The target is protein ENL-like isoform X1 from Dendropsophus ebraccatus.

Target sequence: MHVLWLKAIQRVWWPLLSQVRPMWLLVATKYLLKITRRTTVEITLEVGHQAQLRKKPTSDGDTHNFTVFVRGPEQCDIEHFVEKVVFKLPDGYPKPKRVCREPPYKVEECACDDFILPIEVYFRNKEEPKKACFTYNLFLSIEGNPQVDNLRCEKLKFNNPTTEFRSKLLKAGGVISEP

Starting nanobody, numbered sequentially along the chain: QVQLVESGGGLVQAGGSLRLSCAVSGRTFNIRAMGWFRQAPGKEREFVATILVRFDITLYADSVKGRFTISRDTAKNMVFLQMNSLKIEDTALYYCAVAVRPSGRSPLSPSRYDYWGQGTQVTVSS

Predicted starting complex, target first:
């Protein structure tokens, strides 16, 4: 009785069970990996600028120098998870789309007025999100001060990152946070 | 929006003087630059002078430095161009312009400016 049952299971059921389609196994594996990746990684970007009134305007009439940048906090290396940073300058600049693929992620230019600067930070991530977008207010003066130094901290939260991307975030100085 | 009306153009002998005025009306709260441009027949519109309002900085084209003076009356939202020692090559249609939007573009470029007057003719005779 037991031997016949075992033989029937091995001859009929085992071949069917063993032929789970590779696509279903891949889908199940992805789902299980997502369940077991119950982590949130938090990382900080620093987005900022410096501006200085020039002693003499440029030949184009620009009155200030500025540097705008994206960086990690002290002791952090964001290159581990950042593919590139894109600074979208106004149309009056030559090549207004400025791409930095490696640190320092910065633009040094001249200006004669404040403007709004869209900044895109692209991640070394195979899943969503692929980038973060910021709208940065680039102002040249506060209260008539000829020099400006401004810093904005942007906290990024990555829910359930892939094992590969989580490793990059942690190498860059990301921290695991509790939901 | 913003409206600009120039006045003070006319015919003048070389070496003479004119004073252009521009009355600025409408939504004037966010004016960032006020300038003068000119266009001679067959030529592109060229920069003459501007005031960067936030910084109170005046800029001049090299061709007019020392001869022209830009000024403004902040209470009346007026801008002026005093033109001295006029030359035949100063003959042009003179435009008042204002910039109201934030932009990093050069103040010497016509594309920086959002609103334009109709222009006032300056003719310098020998």
């Amino acid at each position: 009785m037991h031997v016949l049952w075992l033989k029937a299971i091995q001859r009929v059921w085992w071949p069917l069970l063993s032929q789970v389609r590779p696509m279903w196994l891949l889908v199940a594996t992805k789902y299980l990996l997502k369940i077991t990746r119950r982590t949130t990684v938090e990382i900080t970007l620093e987005v900022g600028h410096q501006a200085q009134l020039r002693k003499k305007p440029t030949s184009d009439g620009d009155t200030h120098n500025f540097t705008v940048f994206v960086r990690g906090p002290e002791q952090c290396d964001i290159e581990h998870f950042v593919e590139k940073v894109v600074f979208k300058l106004p149309d009056g600049y030559p090549k207004p789309k400025r791409v930095c693929r490696e640190p320092p992620y910065k633009v040094e230019e001249c200006a004669c007025d404040d403007f709004i600067l869209p900044i895109e930070v692209y991640f070394r991530n195979k899943e969503e999100p692929k980038k973060a977008c910021f709208t940065y207010n680039l102002f040249l003066s506060i209260e008539g001060n000829p020099q400006v130094d401004n810093l904005r901290c942007e906290k990024l939260k990555f829910n359930n990152p892939t094992t590969e991307f989580r490793s990059k975030l942690l190498k860059a100085g990301g921290v695991i946070s509790e939901p | 929006q913003v409206q600009l009306v120039e006045s003070g153009g006319g015919l003048v002998q070389a070496g003479g003087s004119l004073r252009l005025s521009c009355a600025v009306s409408g939504r004037t709260f966010n004016i960032r630059a006020m300038g003068w441009f000119r266009q001679a027949p067959g030529k592109e519109r060229e920069f003459v002078a501007t005031i960067l309002v936030r910084f109170d900085i005046t800029l001049y084209a090299d061709s007019v430095k020392g001869r022209f003076t830009i000024s403004r009356d902040t209470a009346k939202n007026m801008v002026f161009l005093q033109m001295n020692s006029l030359k035949i090559e100063d003959t042009a249609l003179y435009y008042c312009a204002v910039a109201v939007r934030p932009s990093g573009r050069s103040p010497l470029s016509p594309s920086r400016y959002d609103y334009w007057g109709q222009g006032t003719q300056v003719t310098v005779s020998s």

All structures and outcomes here are computed predictions of the binding interface, not measurements.

What happens when the nanobody takes R54T in CDR2 together with P102V in CDR3?

Result: By the model, this mutant is far less likely to bind than the starting design, our baseline. R54 forms a salt bridge with target D114 and a hydrogen bond to the backbone of target S141, while P102 only grazes target D113, D114 and F115. The mutant has no reliable placement on the target. Lost charge or a less rigid CDR3 could each be responsible.

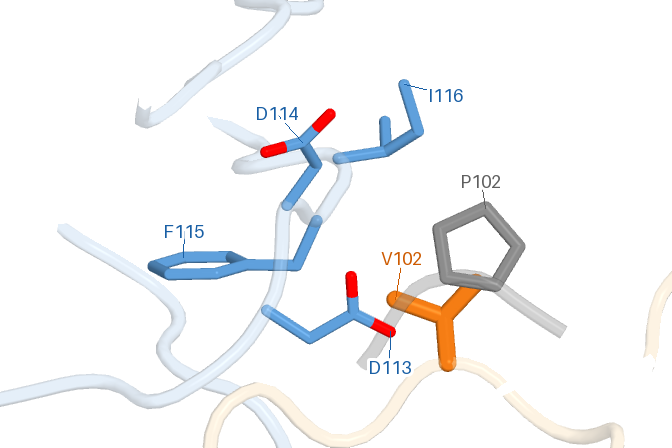
P102V beside target D113, D114, F115 and I116, with the old side chain gray, the new one orange and target residues blue. Only one of the repeated predictions is pictured each time, with dashes for its possible hydrogen bonds; the description keeps to bonds found in a majority of the models.

What does R54V do on its own?

Result: The model rates it less likely to bind and cannot place it with confidence. Valine is short and uncharged, so it probably cannot replace arginine's links to target D114 and S141.

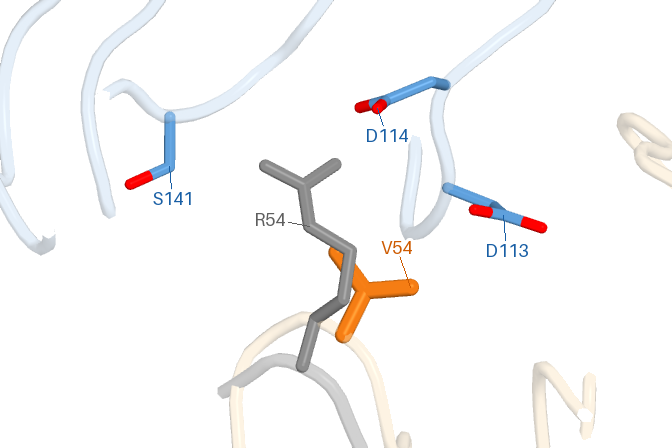
R54V with target D113, D114 and S141.

How does the CDR3 mutation L108R fare?

Result: The predicted chance of binding drops sharply. L108 lies against target D60 and G61, and with arginine no dependable complex emerges. A positive charge near aspartate looks attractive, but this loop may need a broad surface resting on it more than a flexible, charged chain.

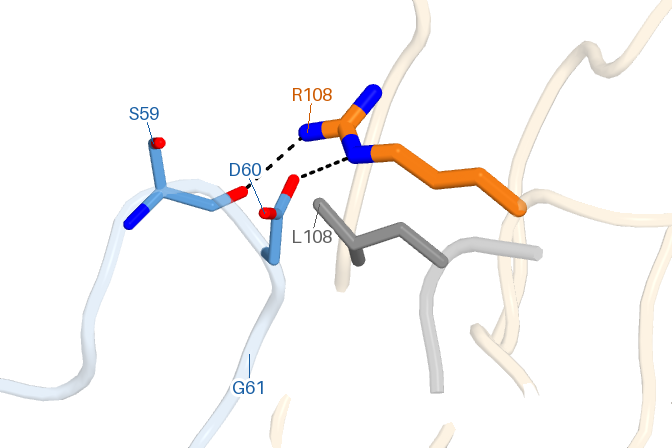
L108R with target S59, D60 and G61.

What about I57L, which swaps a CDR2 residue for its isomer?

Result: This mutant is much less likely to bind, by the model. I57 rests on T63 in a target strand, and the leucine version has no trustworthy pose. Isoleucine branches nearer the backbone, which may matter for the fit or for the shape of CDR2.

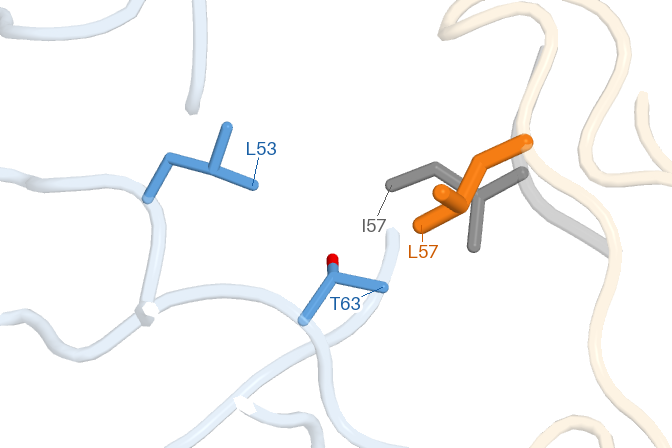
I57L with target L53 and T63.

What comes of L52F, also in CDR2?

Result: Binding becomes far less likely in the model. L52 brushes target G61, T63 and C112, and the mutant's position is uncertain. There may be too little room between those residues for an aromatic ring.

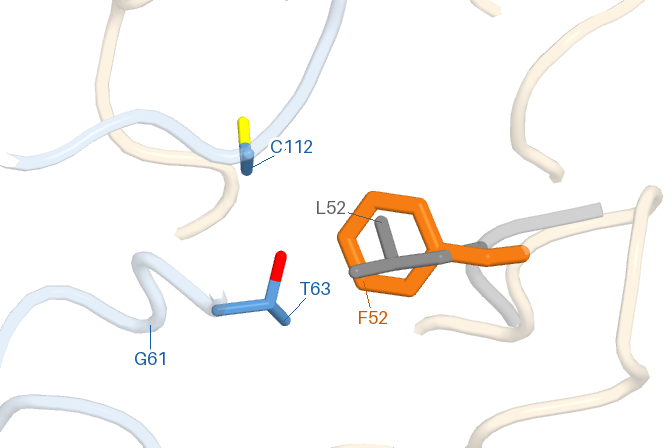
L52F, laid onto the earlier design's pose, with target G61, T63 and C112.

How does the design respond to L59S in CDR2?

Result: The model finds it far less likely to bind. The binder's L59 covers target P57 and G61, and the serine mutant settles into no clear pose. A small polar side chain presumably leaves that nonpolar patch uncovered.

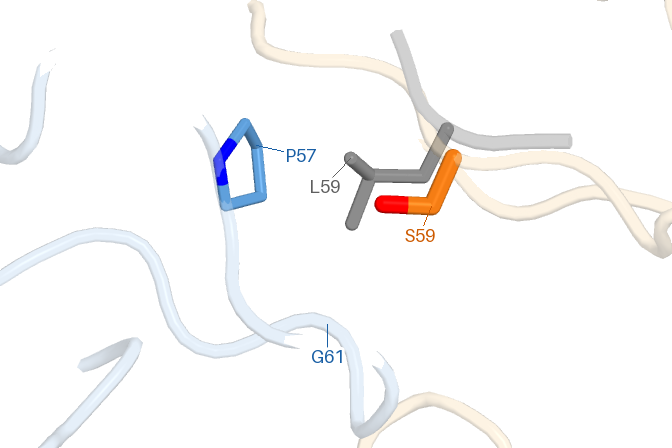
L59S with target P57 and G61.

What if L108R is paired with a CDR1 mutation, as R32N/L108R?

Result: Again the mutant is much less likely to bind, by the model, and has no reliable placement. R32 lies against target D113 and forms a salt bridge with it, which neutral asparagine cannot do. Since L108R alone already causes a large drop, the effect of R32N stays unknown.

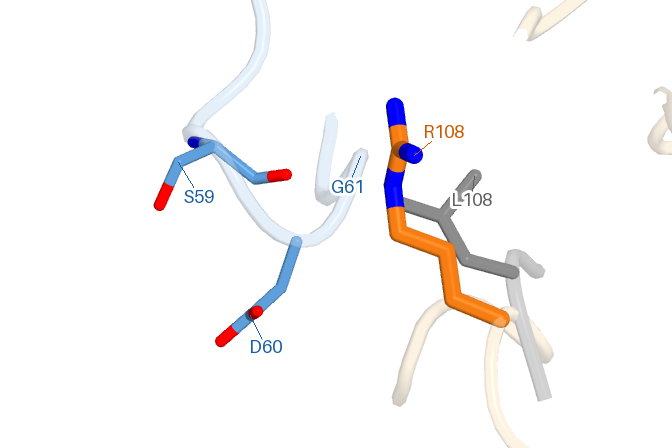
L108R, from the double mutant, with target S59, D60 and G61.

What follows from L108Y/S111G, both in CDR3?

Result: By the model, the mutant is more likely to bind, and it becomes the baseline. Y108 keeps leucine's contacts with target D60 and G61 and extends to target S59, although binder R105 loses its packing on target G92. Position 111 has no lasting target contact as either serine or glycine. A flat ring spread over the target loop is a plausible cause, but glycine could also help by changing CDR3's shape.

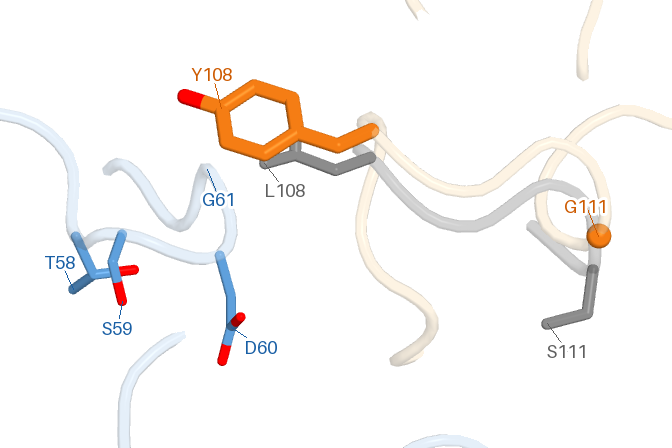
L108Y/S111G with target T58, S59, D60 and G61.

On this baseline, what does R32P do?

Result: The modelled likelihood of binding falls steeply, and no convincing complex remains. Proline cannot keep R32's salt bridge and packing with target D113. It also constrains the backbone, so distortion of CDR1 may add to the loss of charge.

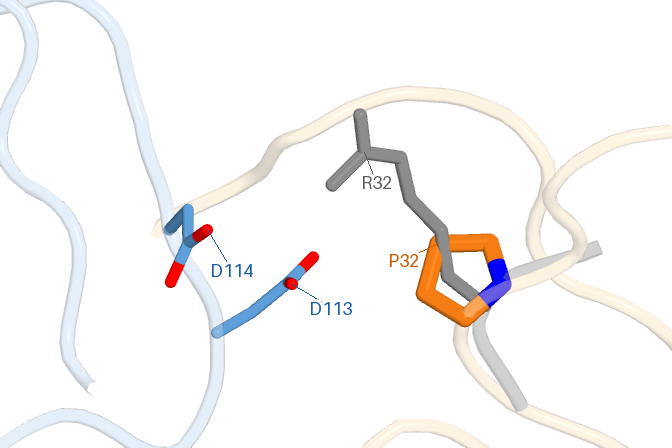
R32P with target D113 and D114.

What is the effect of F55T in CDR2?

Result: The model considers this mutant more likely to bind, so T55 joins the baseline. F55 presses against target H64, D113, L140 and S141, whereas threonine only skims H64 and S141.

The pose also shifts. Binder L52 moves its packing from target T63 to C112, binder L59 picks up T63, and binder G104 gains a backbone hydrogen bond with C112. Binder R54 and S106 lose their hydrogen bonds to the backbones of target S141 and D60, respectively. Removing the ring may let the nanobody sit better overall, even though position 55 itself touches less.

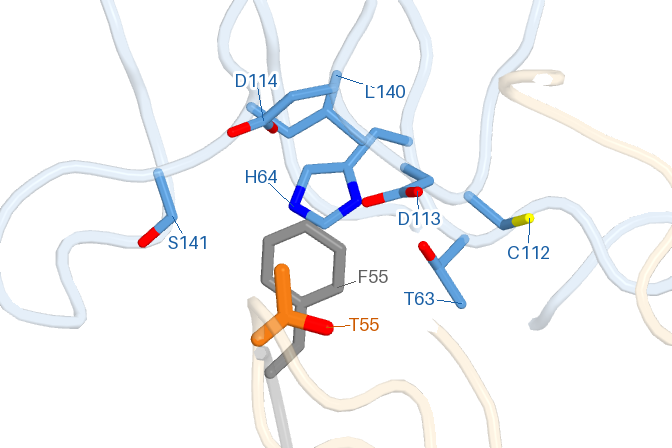
F55T with target T63, H64, C112, D113, D114, L140 and S141.

How does L59Y/R105G, spanning CDR2 and CDR3, compare?

Result: It is far less likely to bind, by the model, and its pose is unresolved. In the baseline, L59 sits against target P57, G61 and T63. R105 now forms salt bridges with target D60 and D62 and lies on target G92 and Y93. Tyrosine may crowd the first site and glycine removes the side chain from the second, but their effects cannot be separated.

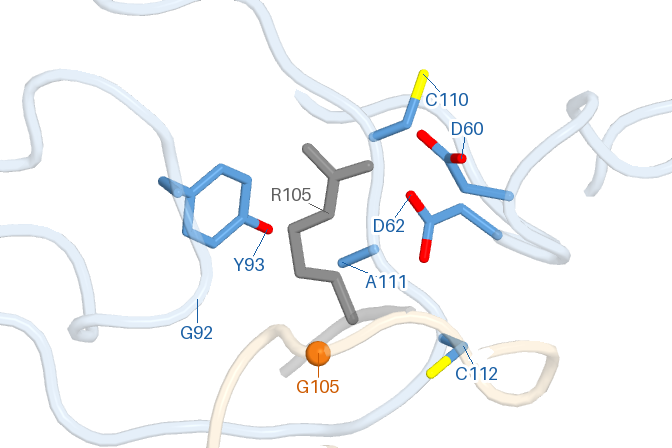
R105G, laid onto the earlier design's pose, with target D60, D62, G92, Y93, C110, A111 and C112.

What happens with S106K/Y108Q in CDR3?

Result: The prediction makes binding much less likely, with no dependable placement. S106 hydrogen-bonds through its backbone to target D62, and Y108 covers target S59, D60 and G61. Lysine may be too long for its spot, and glutamine lacks the ring's surface. Either could explain the drop.

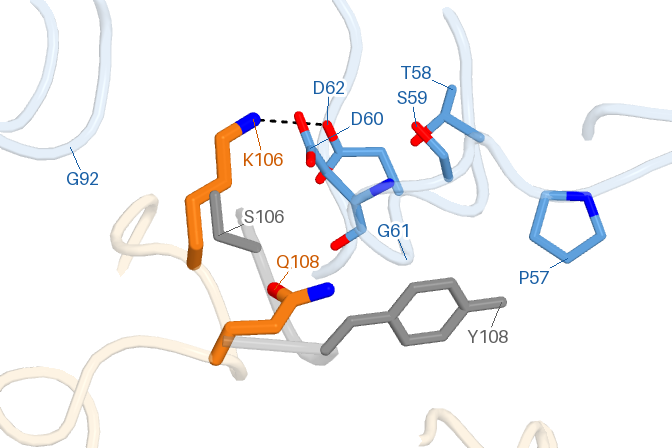
S106K/Y108Q with target P57, T58, S59, D60, G61, D62 and G92.

What does A33I bring to CDR1?

Result: This mutant is more likely to bind, by the model, and is carried forward as the baseline. A33 makes no persistent target contact, and isoleucine just reaches target C112.

Most changes lie elsewhere. Binder S103 and G104 gain hydrogen bonds to the backbone of target D91, while G104 gives up those with target C112 and D113. Binder R54 trades its salt bridge with target D114 for packing, so that bridge appears dispensable here. The light touch on C112 hardly explains the gain, and the added bulk may instead reposition the neighbouring loops.

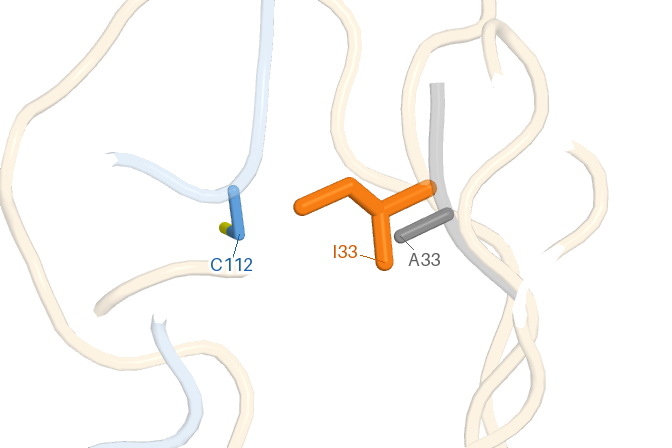
A33I with target C112.

What difference does R101K make in CDR3?

Result: The model finds it about as likely to bind as the baseline, which keeps R101. Neither side chain stays in contact with the target, and both are positive, which probably explains why so little changes.

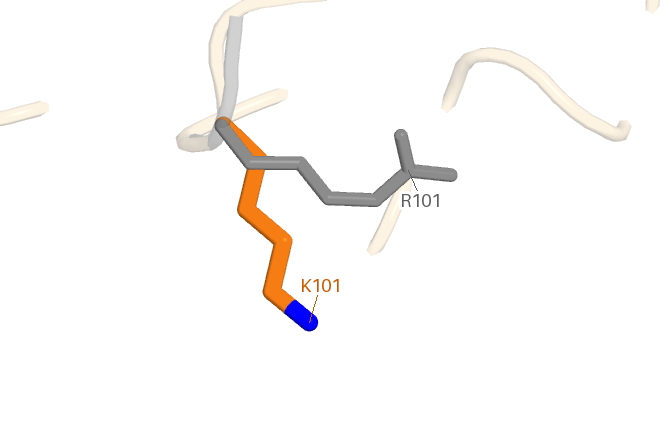
R101K, with no target residue near enough to be drawn.

How does the design fare with Y108T?

Result: Binding is far less likely by the model, which finds no convincing pose. Threonine is probably too short to cover target S59, D60 and G61 as tyrosine does. This single mutation shows that the baseline depends strongly on the side chain at 108.

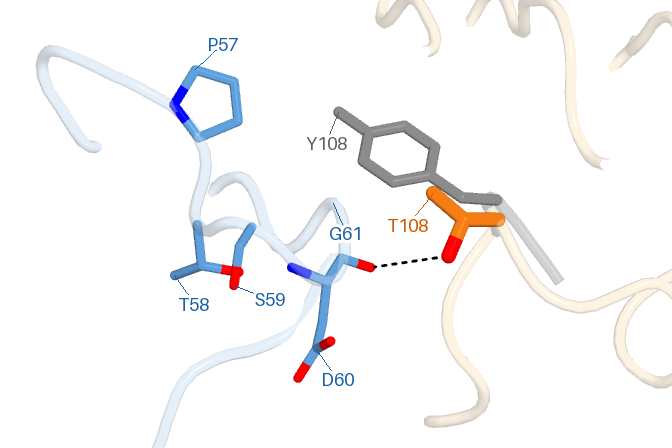
Y108T with target P57, T58, S59, D60 and G61.

The best design overall carries A33I/F55T/L108Y/S111G. By the model, it is far more likely to bind than the starting nanobody, and its interface is predicted with confidence.

Final sequence: QVQLVESGGGLVQAGGSLRLSCAVSGRTFNIRIMGWFRQAPGKEREFVATILVRTDITLYADSVKGRFTISRDTAKNMVFLQMNSLKIEDTALYYCAVAVRPSGRSPYSPGRYDYWGQGTQVTVSS

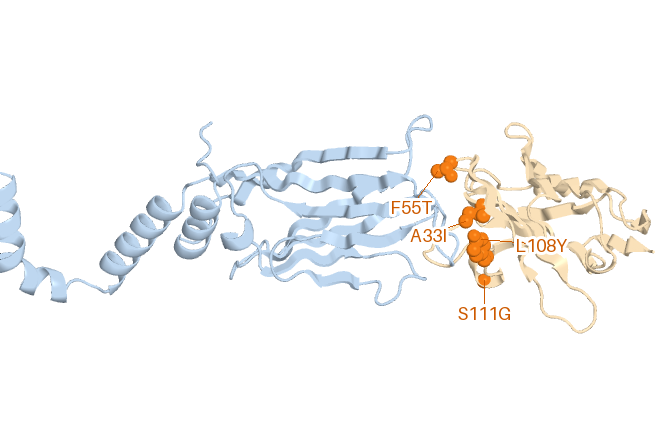
The whole final complex, with the target pale blue, the binder pale orange and side chains that differ from the start as orange spheres.

Against this target, the predictions favor close coverage of its P57 to T63 stretch. That means a large, uncharged side chain at binder position 108, with tyrosine in the best design, plus leucine at 59 and isoleucine at 57. Binder L52 and P107 rest against target C112, and CDR3's S103, G104 and S106 hydrogen-bond to the backbone at target D91 and D60. At the acidic D113 and D114 of the target, the predictions favor keeping the binder's arginines: R32 and R112 form salt bridges with D113, and R54 lies against D114. They also prefer threonine to phenylalanine at 55, and isoleucine to alanine at 33.

They disfavor arginine or threonine at 108, serine at 59, leucine at 57, phenylalanine at 52, valine at 54 and proline at 32. Although the target site is acidic, added positive charge is no shortcut, and shape seems to matter at least as much.